Researcher: The target is the RNA polymerase sigma factor 70 region 4 type 2 domain-containing protein from Betaproteobacteria.

Target sequence: MHQKQFLAALEACLAALPANTARAFLLREHLGMETGEICKDLGITPTHCWVLLYRARMALRLCLETNWFRK

Starting minibinder: DPRARIQIELLLEAAENIVEAGVDEEELEEFVEFVKEELKDIAERSPEAKRLIKKYIKKAEEELEEAKGDARKRVKEFIKVLKDILEELEQ

Predicted starting complex, target first:
């Protein structure tokens, strides 16, 4: 029920990320895709995929702390 | 520094995930080098980096006691990665 409000905050934070970073995060965390499939979809290596996921998680954690939890 | 702690934990969890994914040696080495570079920067600002790595090593060693088959191999590899990273930070 309250997922809609959280998803709106997450969407706003994702909009600030580079396109491939946001896409990798959404494919992995929201859609549950395996990293091998994400690599094929984005044309990247496994290492690069995990770097993007790390960067996305770090950036979103900071953004959500500022824009969701602080308010 | 709470930002540093979060960053360290995310980097170490990513290292664990890539080990568990079973990527080839070249991909693993490339990722470990990325982690080392990130953690060197953090360690200059936060002594917590080394303590957290040691904590992860201890937890992984406890998991190793119960691990079998492929899980045991991956835990051993993760421990090796963590010790390599810690050694880099201690030089």
């Amino acid at each position: 029920m309250h997922q809609k409000q959280f998803l709106a905050a997450l969407e706003a934070c994702l909009a600030a990320l580079p396109a491939n970073t946001a896409r990798a995060f959404l494919l992995r965390e929201h859609l549950g895709m395996e990293t091998g499939e994400i690599c094929k979809d984005l044309g990247i290596t496994p290492t690069h995929c995990w770097v993007l996921l790390y960067r996305a998680r770090m950036a979103l954690r900071l953004c959500l702390e500022t824009n969701w939890f602080r308010k | 520094d709470p930002r540093a702690r979060i960053q360290i934990e995310l980097l170490l969890e990513a290292a664990e995930n890539i080990v568990e994914a079973g990527v080839d040696e070249e991909e693993l080495e490339e990722f470990v080098e990325f982690v080392k570079e990130e953690l060197k920067d953090i360690a200059e600002r936060s002594p917590e980096a080394k303590r957290l790595i040691k904590k992860y090593i201890k937890k992984a060693e406890e998991e190793l006691e119960e691990a079998k088959g492929d899980a045991r191999k991956r835990v051993k590899e993760f421990i090796k990665v963590l010790k390599d990273i810690l050694e880099e930070l201690e030089q």

Modeller: Every structure and binding verdict here is computed, not measured.

Researcher: Take Glu27Arg/Phe31Leu/Phe34Tyr/Glu38Tyr, on binder helix 2. Glu27 touches target Pro46 and hydrogen-bonds to Thr47, the phenylalanines together cover target Thr47, Trp50, Val51 and Tyr54, and Glu38 grazes that tyrosine. Keep or toss, binding-wise?

Modeller: Toss; predicted binding worsens greatly, and no reliable binding position emerges. Reversing a charge while reshaping the aromatic patch may undermine this helix's fit.

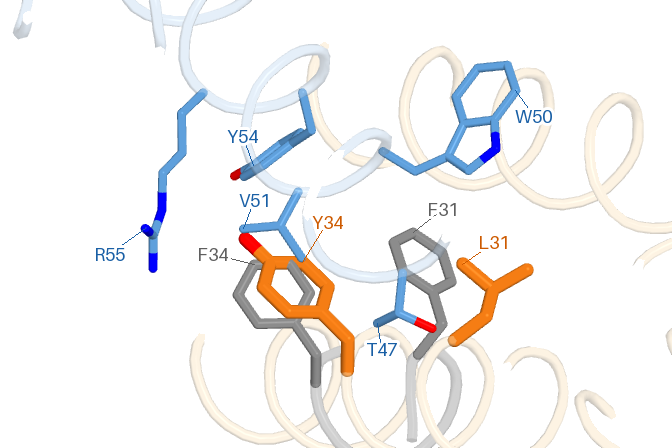
Phe34Tyr/Phe31Leu overlaid on the earlier pose near target Trp50, Val51 and Tyr54, with old side chains gray, new ones orange and target residues blue. Here and below, any dashes link polar atoms that lie close in one sampled model; the text goes by what most predictions agree on, which may be fewer bonds.

Researcher: Leu10Met/Ile18Met/Phe31Tyr/Phe34Leu changes the same phenylalanines plus helix 1, where Leu10 rests against target Tyr54, Arg57 and Met58, and Ile18 against target Trp50. Might this variant bind more poorly?

Modeller: Yes, poorer binding is expected. Both methionines keep those contacts, but Tyr31 leaves target Thr47 and Trp50, Leu34 leaves target Tyr54, and binder Glu27 loses hydrogen bonds. Gains such as a salt bridge from binder Glu38 to target Arg55 apparently cannot compensate.

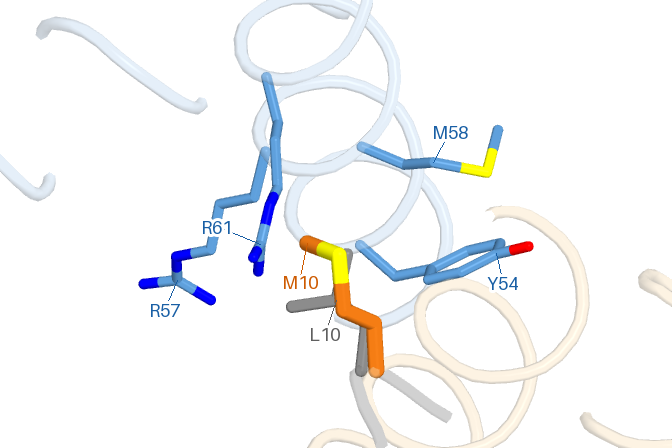
Leu10Met beside target Tyr54, Arg57, Met58 and Arg61.

Researcher: In helix 1, Ile6 contacts target Met58 and Arg61, Leu11 target Tyr54, and Asn17 target Trp50. Identify the impact of Ile6Trp/Leu11Phe/Asn17Met on binding strength.

Modeller: Predicted strength decreases sharply, and the binder's placement is uncertain. All three side chains grow, so crowding is a plausible cause.

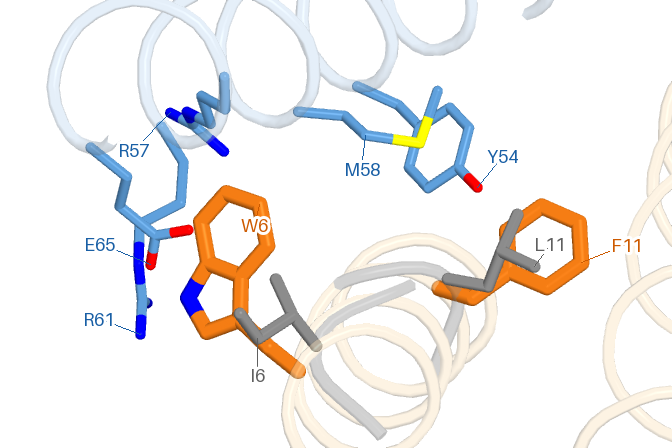
Ile6Trp/Leu11Phe near target Tyr54, Met58 and Arg61.

Researcher: Ile6Leu/Ala14Thr/Asn17Asp revisits the residues facing target Met58 and Trp50, and adds Ala14, which lies between them without a stable contact. How does it fare against the starting design?

Modeller: It is predicted to fare better and becomes the working design. Leu6 additionally reaches target Leu62. Thr14 lies against target Tyr54 and hydrogen-bonds to Arg57, while Asp17 keeps target Trp50 and forms a salt bridge with that same arginine. A hydroxyl and a carboxylate suit arginine's positively charged, hydrogen-donating tip, which probably helps, though no edit is isolated.

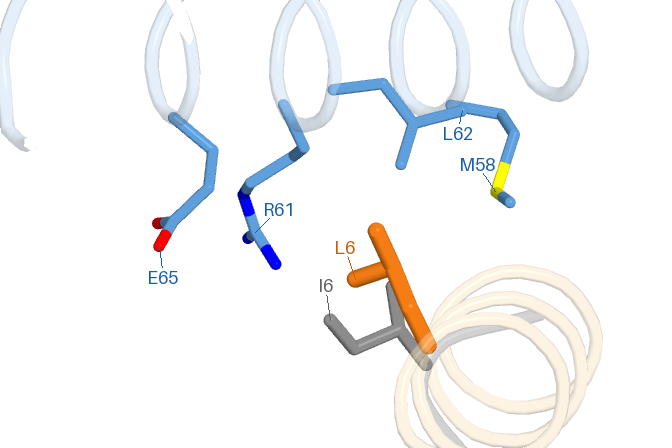
Ile6Leu among target Met58, Arg61, Leu62 and Glu65.

Researcher: Arg3Asp/Leu6Phe/Leu10Gln/Ala21Phe runs along helix 1. Arg3 brushes target Met58 and Leu62, both leucines contact that methionine, and Ala21 now touches target Trp50. Keep or toss?

Modeller: Toss; modelled binding worsens. Asp3 pairs with target Arg61 but approaches the like-charged Glu65. Gln10 retains only target Tyr54, Phe6 loses target Leu62, and Phe21 moves to target Pro46. Binder Thr14 and Asp17 lose their bonds to target Arg57, likely part of the cost.

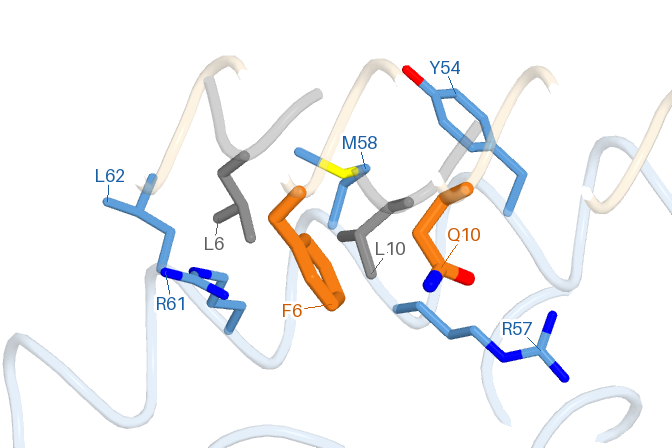
Leu10Gln/Leu6Phe beside target Tyr54, Arg57, Met58 and Arg61.

Researcher: Thr14Leu/Val23Leu/Lys36Glu/Tyr56Phe replaces the threonine bonded to target Arg57, a loop valine skimming target Trp50, and residues in helices 2 and 3 without lasting target contacts. Might it bind more poorly?

Modeller: Yes, much poorer binding is expected, with no dependable arrangement of the complex. Leucine lacks threonine's hydrogen-bonding hydroxyl, which may matter, although the other edits could contribute.

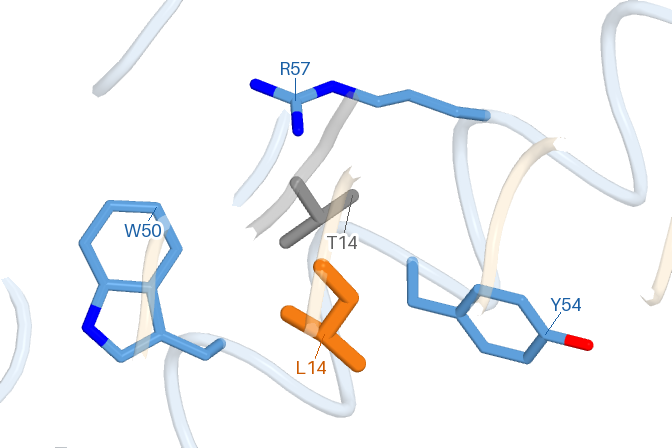
Thr14Leu near target Trp50, Tyr54 and Arg57.

Researcher: Binder Gln7 hydrogen-bonds to target Tyr54, Leu10 lies against target Tyr54, Arg57 and Met58, and binder Ala21 and Phe31 meet target Trp50. What does Gln7Ile/Leu10Arg/Ala21Leu/Phe31Lys do to binding strength?

Modeller: Computed strength falls steeply, and the new contacts are uncertain. Two hydrophobic positions become positively charged, one beside target Arg57, so repulsion and lost packing are reasonable suspects.

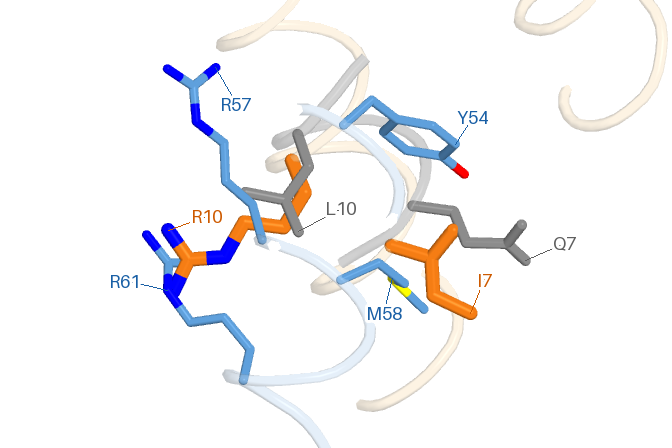
Leu10Arg/Gln7Ile overlaid on the earlier pose, with target Tyr54, Arg57 and Met58.

Researcher: Leu11Ile/Thr14Met/Asp17Trp/Ile18Phe alters the stretch of helix 1 covering target Trp50, Tyr54 and Arg57. Briefly, how does it compare with the working design?

Modeller: It fares far worse in the prediction, which cannot place it reliably. Both polar partners of target Arg57 are gone, and the bulkier replacements may not fit around target Trp50.

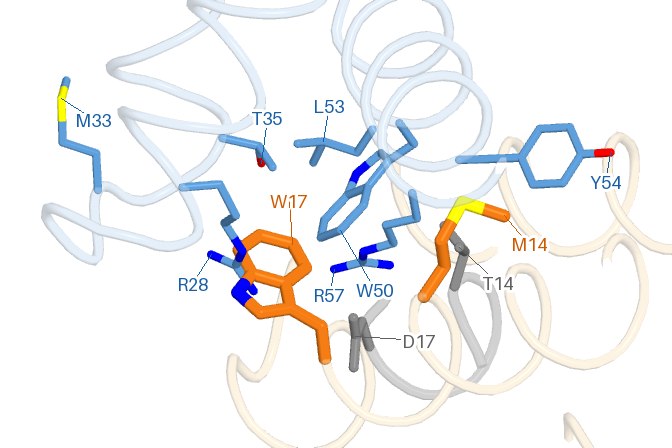
Asp17Trp/Thr14Met overlaid on the earlier pose, with target Trp50, Tyr54 and Arg57.

Researcher: Consider Leu6Glu/Gln7Glu/Leu11Ile/Glu38Asp. Leu6 sits against target Met58, Arg61 and Leu62, and the other three meet target Tyr54, Glu38 only faintly. Keep or toss?

Modeller: Toss; predicted binding worsens greatly, leaving no trustworthy pose. Despite the nearby arginines, burying carboxylates against target Met58 and Leu62 would probably be costly.

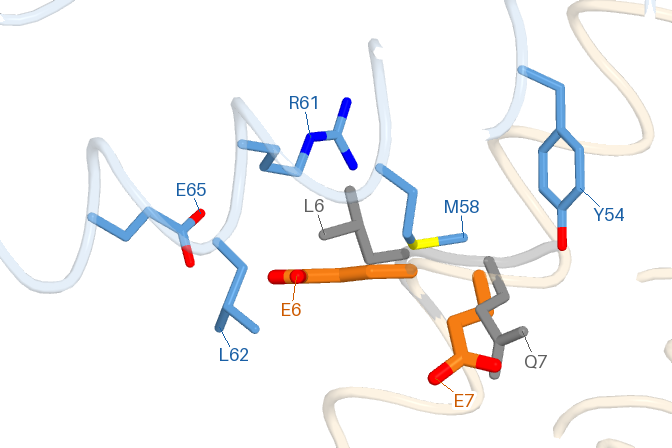
Leu6Glu/Gln7Glu near target Tyr54, Met58, Arg61 and Leu62.

Researcher: In Arg3Gln/Leu6Phe/Glu30Pro, the original Arg3 only brushes target Leu62, Leu6 contacts it, and Glu30 hydrogen-bonds to target Thr47. Should we expect poorer binding?

Modeller: Yes, far poorer binding is expected. Gln3 settles against target Leu62, but Phe6 loses it, and Pro30 hardly reaches target Thr47. The bonds to target Arg57 disappear, as in the earlier Phe6 variant. The ring may shift helix 1, while proline may distort helix 2.

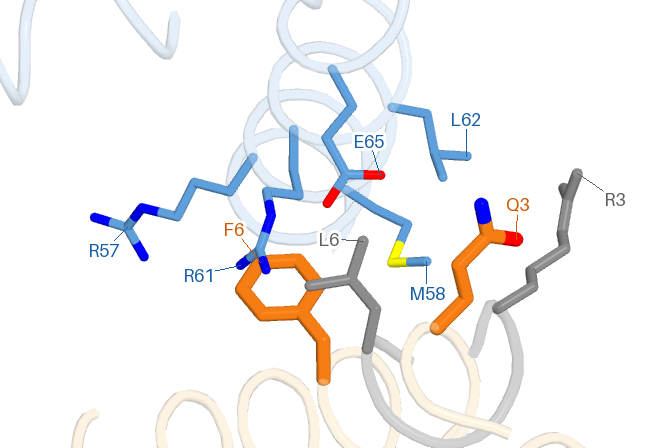
Leu6Phe/Arg3Gln beside target Met58, Arg61 and Leu62.

Researcher: On helix 1, Leu11 and Thr14 contact target Tyr54, Thr14 also bonds to target Arg57, and Glu13 has no regular partner. Identify the impact of Leu11Thr/Glu13Ile/Thr14Ile.

Modeller: Modelled binding strength drops sharply, and no clear binding geometry remains. Isoleucine keeps threonine's branching without its hydroxyl, and position 11 loses hydrophobic surface. Either could be responsible.

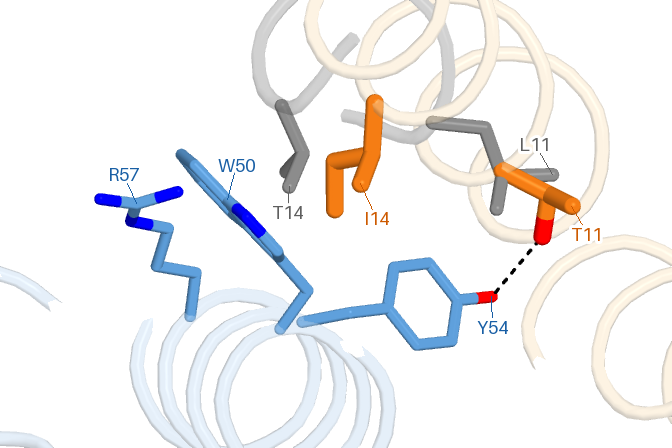
Thr14Ile/Leu11Thr near target Trp50, Tyr54 and Arg57.

Researcher: Ile18Ala/Glu27Asp shortens two residues touching target Trp50. In the working design, Glu27 also hydrogen-bonds to it and contacts target Pro46. How does this variant fare?

Modeller: It is predicted to fare better, and both edits join the working design. Ala18 still touches target Trp50, as binder Thr14 and Val23 now do. Asp27 keeps target Pro46 and makes a backbone hydrogen bond to Thr47. Smaller side chains may let the tryptophan nestle closer, outweighing binder Gln7's lost hydrogen bond to target Tyr54.

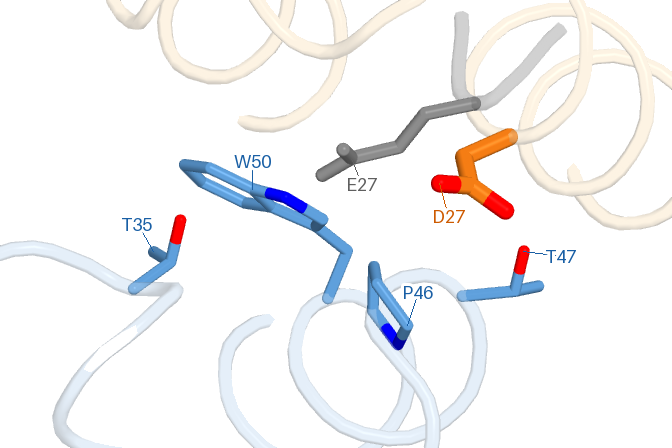
Glu27Asp beside target Pro46, Thr47 and Trp50.

Researcher: In Leu11Ile/Ala21Leu/Phe31Pro/Phe34Tyr, the old Leu11 and Phe34 meet target Tyr54, while Ala21 and Phe31 meet target Trp50. Keep or toss?

Modeller: Toss; computed binding is much worse, with no convincing placement. Proline removes an aromatic contact and could kink helix 2, though its effect cannot be separated from the others.

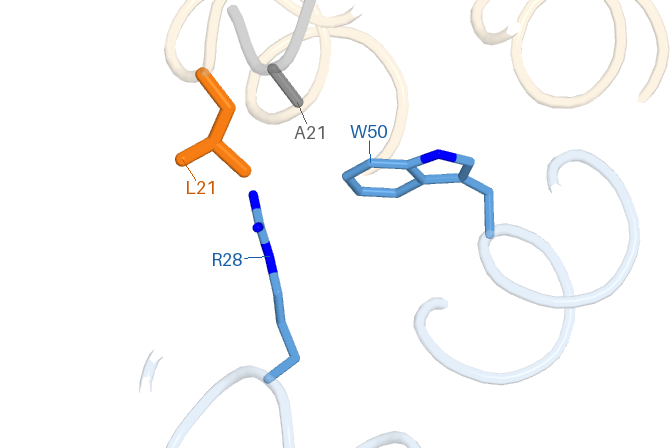
Ala21Leu overlaid on the earlier pose, with target Arg28 and Trp50.

Researcher: On helix 2, Phe34 covers target Val51 and Tyr54, and Glu38 just reaches that tyrosine. Might Phe34Ile/Glu38Arg bind more poorly?

Modeller: Yes, much poorer binding is expected. Ile34 merely skims target Thr47 and Val51, and Arg38 remains marginal. Binder Leu6 also loses target Leu62, and Thr14 loses target Trp50. The ring probably helps seat both helices, though the charge reversal may hurt too.

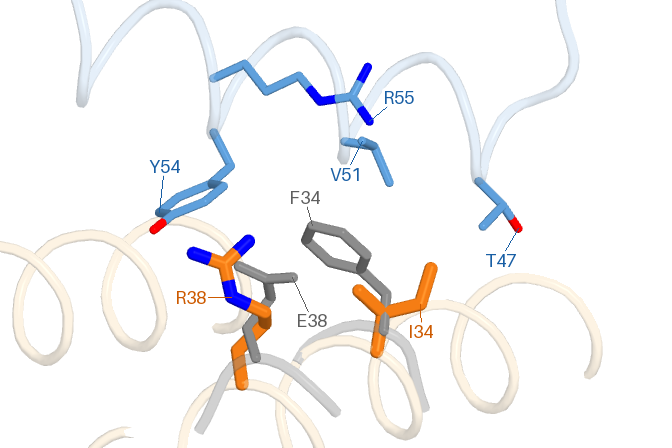
Phe34Ile/Glu38Arg near target Val51, Tyr54 and Arg55.

Researcher: Pro2His/Glu16Arg/Val23Ile/Glu87Lys changes the loop valine resting on target Trp50 and three residues in helices 1 and 4 without persistent target contacts. What is the impact on binding strength?

Modeller: Predicted strength increases, making this the working design. His2 hydrogen-bonds to target Glu65, Ile23 only grazes target Trp50, and binder Arg16 and Lys87 have no stable target partner. The new bond may help, but the contacts cannot explain any contribution from the charge reversals.

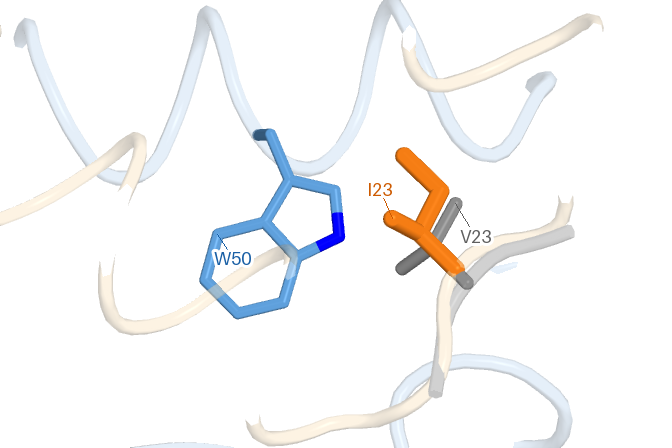
Val23Ile beside target Trp50.

Researcher: Binder Glu13 brushes target Arg57, Glu30 hydrogen-bonds to target Thr47, and Phe31 covers target Trp50 and Val51. How does Glu13Asp/Glu30Tyr/Phe31Tyr fare against the working design?

Modeller: About equally in the prediction, so the edits are not carried forward. Asp13 has no lasting contact, Tyr30 touches target Thr47 without the hydrogen bond, and Tyr31 keeps both partners. Preserved packing seems to be enough here.

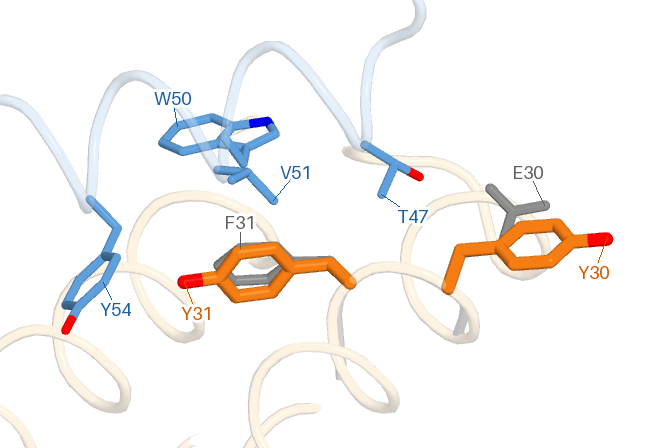
Phe31Tyr/Glu30Tyr near target Thr47, Trp50 and Val51.

Researcher: Which design is best overall?

Modeller: The one carrying Pro2His/Ile6Leu/Ala14Thr/Glu16Arg/Asn17Asp/Ile18Ala/Val23Ile/Glu27Asp/Glu87Lys. It is predicted to bind far better than the starting design, with a confidently modelled interface.

Final sequence: DHRARLQIELLLETARDAVEAGIDEEDLEEFVEFVKEELKDIAERSPEAKRLIKKYIKKAEEELEEAKGDARKRVKEFIKVLKDILKELEQ

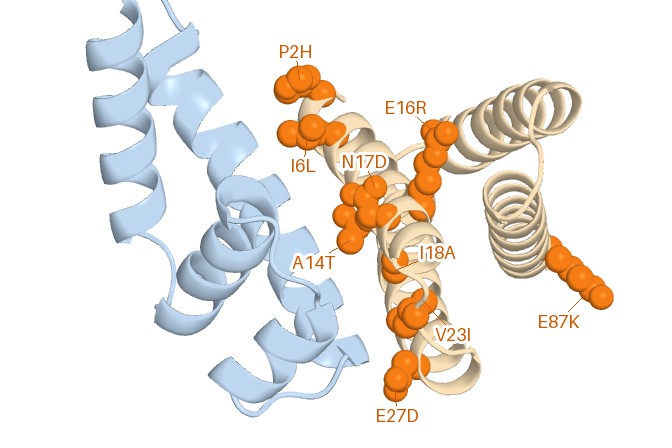
The whole final complex, with the target pale blue, the binder pale orange and side chains that differ from the start as orange spheres.

Researcher: What does this target want from a binder?

Modeller: The predictions favor two helices covering the target's hydrophobic strip of Trp50, Val51, Tyr54, Met58 and Leu62. On the binder, that means leucines at 6, 10 and 11, phenylalanine at 34, an aromatic ring at 31, and small alanines at 18 and 21 beside the tryptophan. They also favor polar partners along the strip: Thr14 and Asp17 for target Arg57, Asp27 near target Pro46 and Thr47, and possibly His2 for target Glu65.

They disfavor large rings at binder position 6, charges in the hydrophobic contacts, larger nonpolar residues at 14, and proline in helix 2. Because every variant combines edits, each of these preferences remains an inference.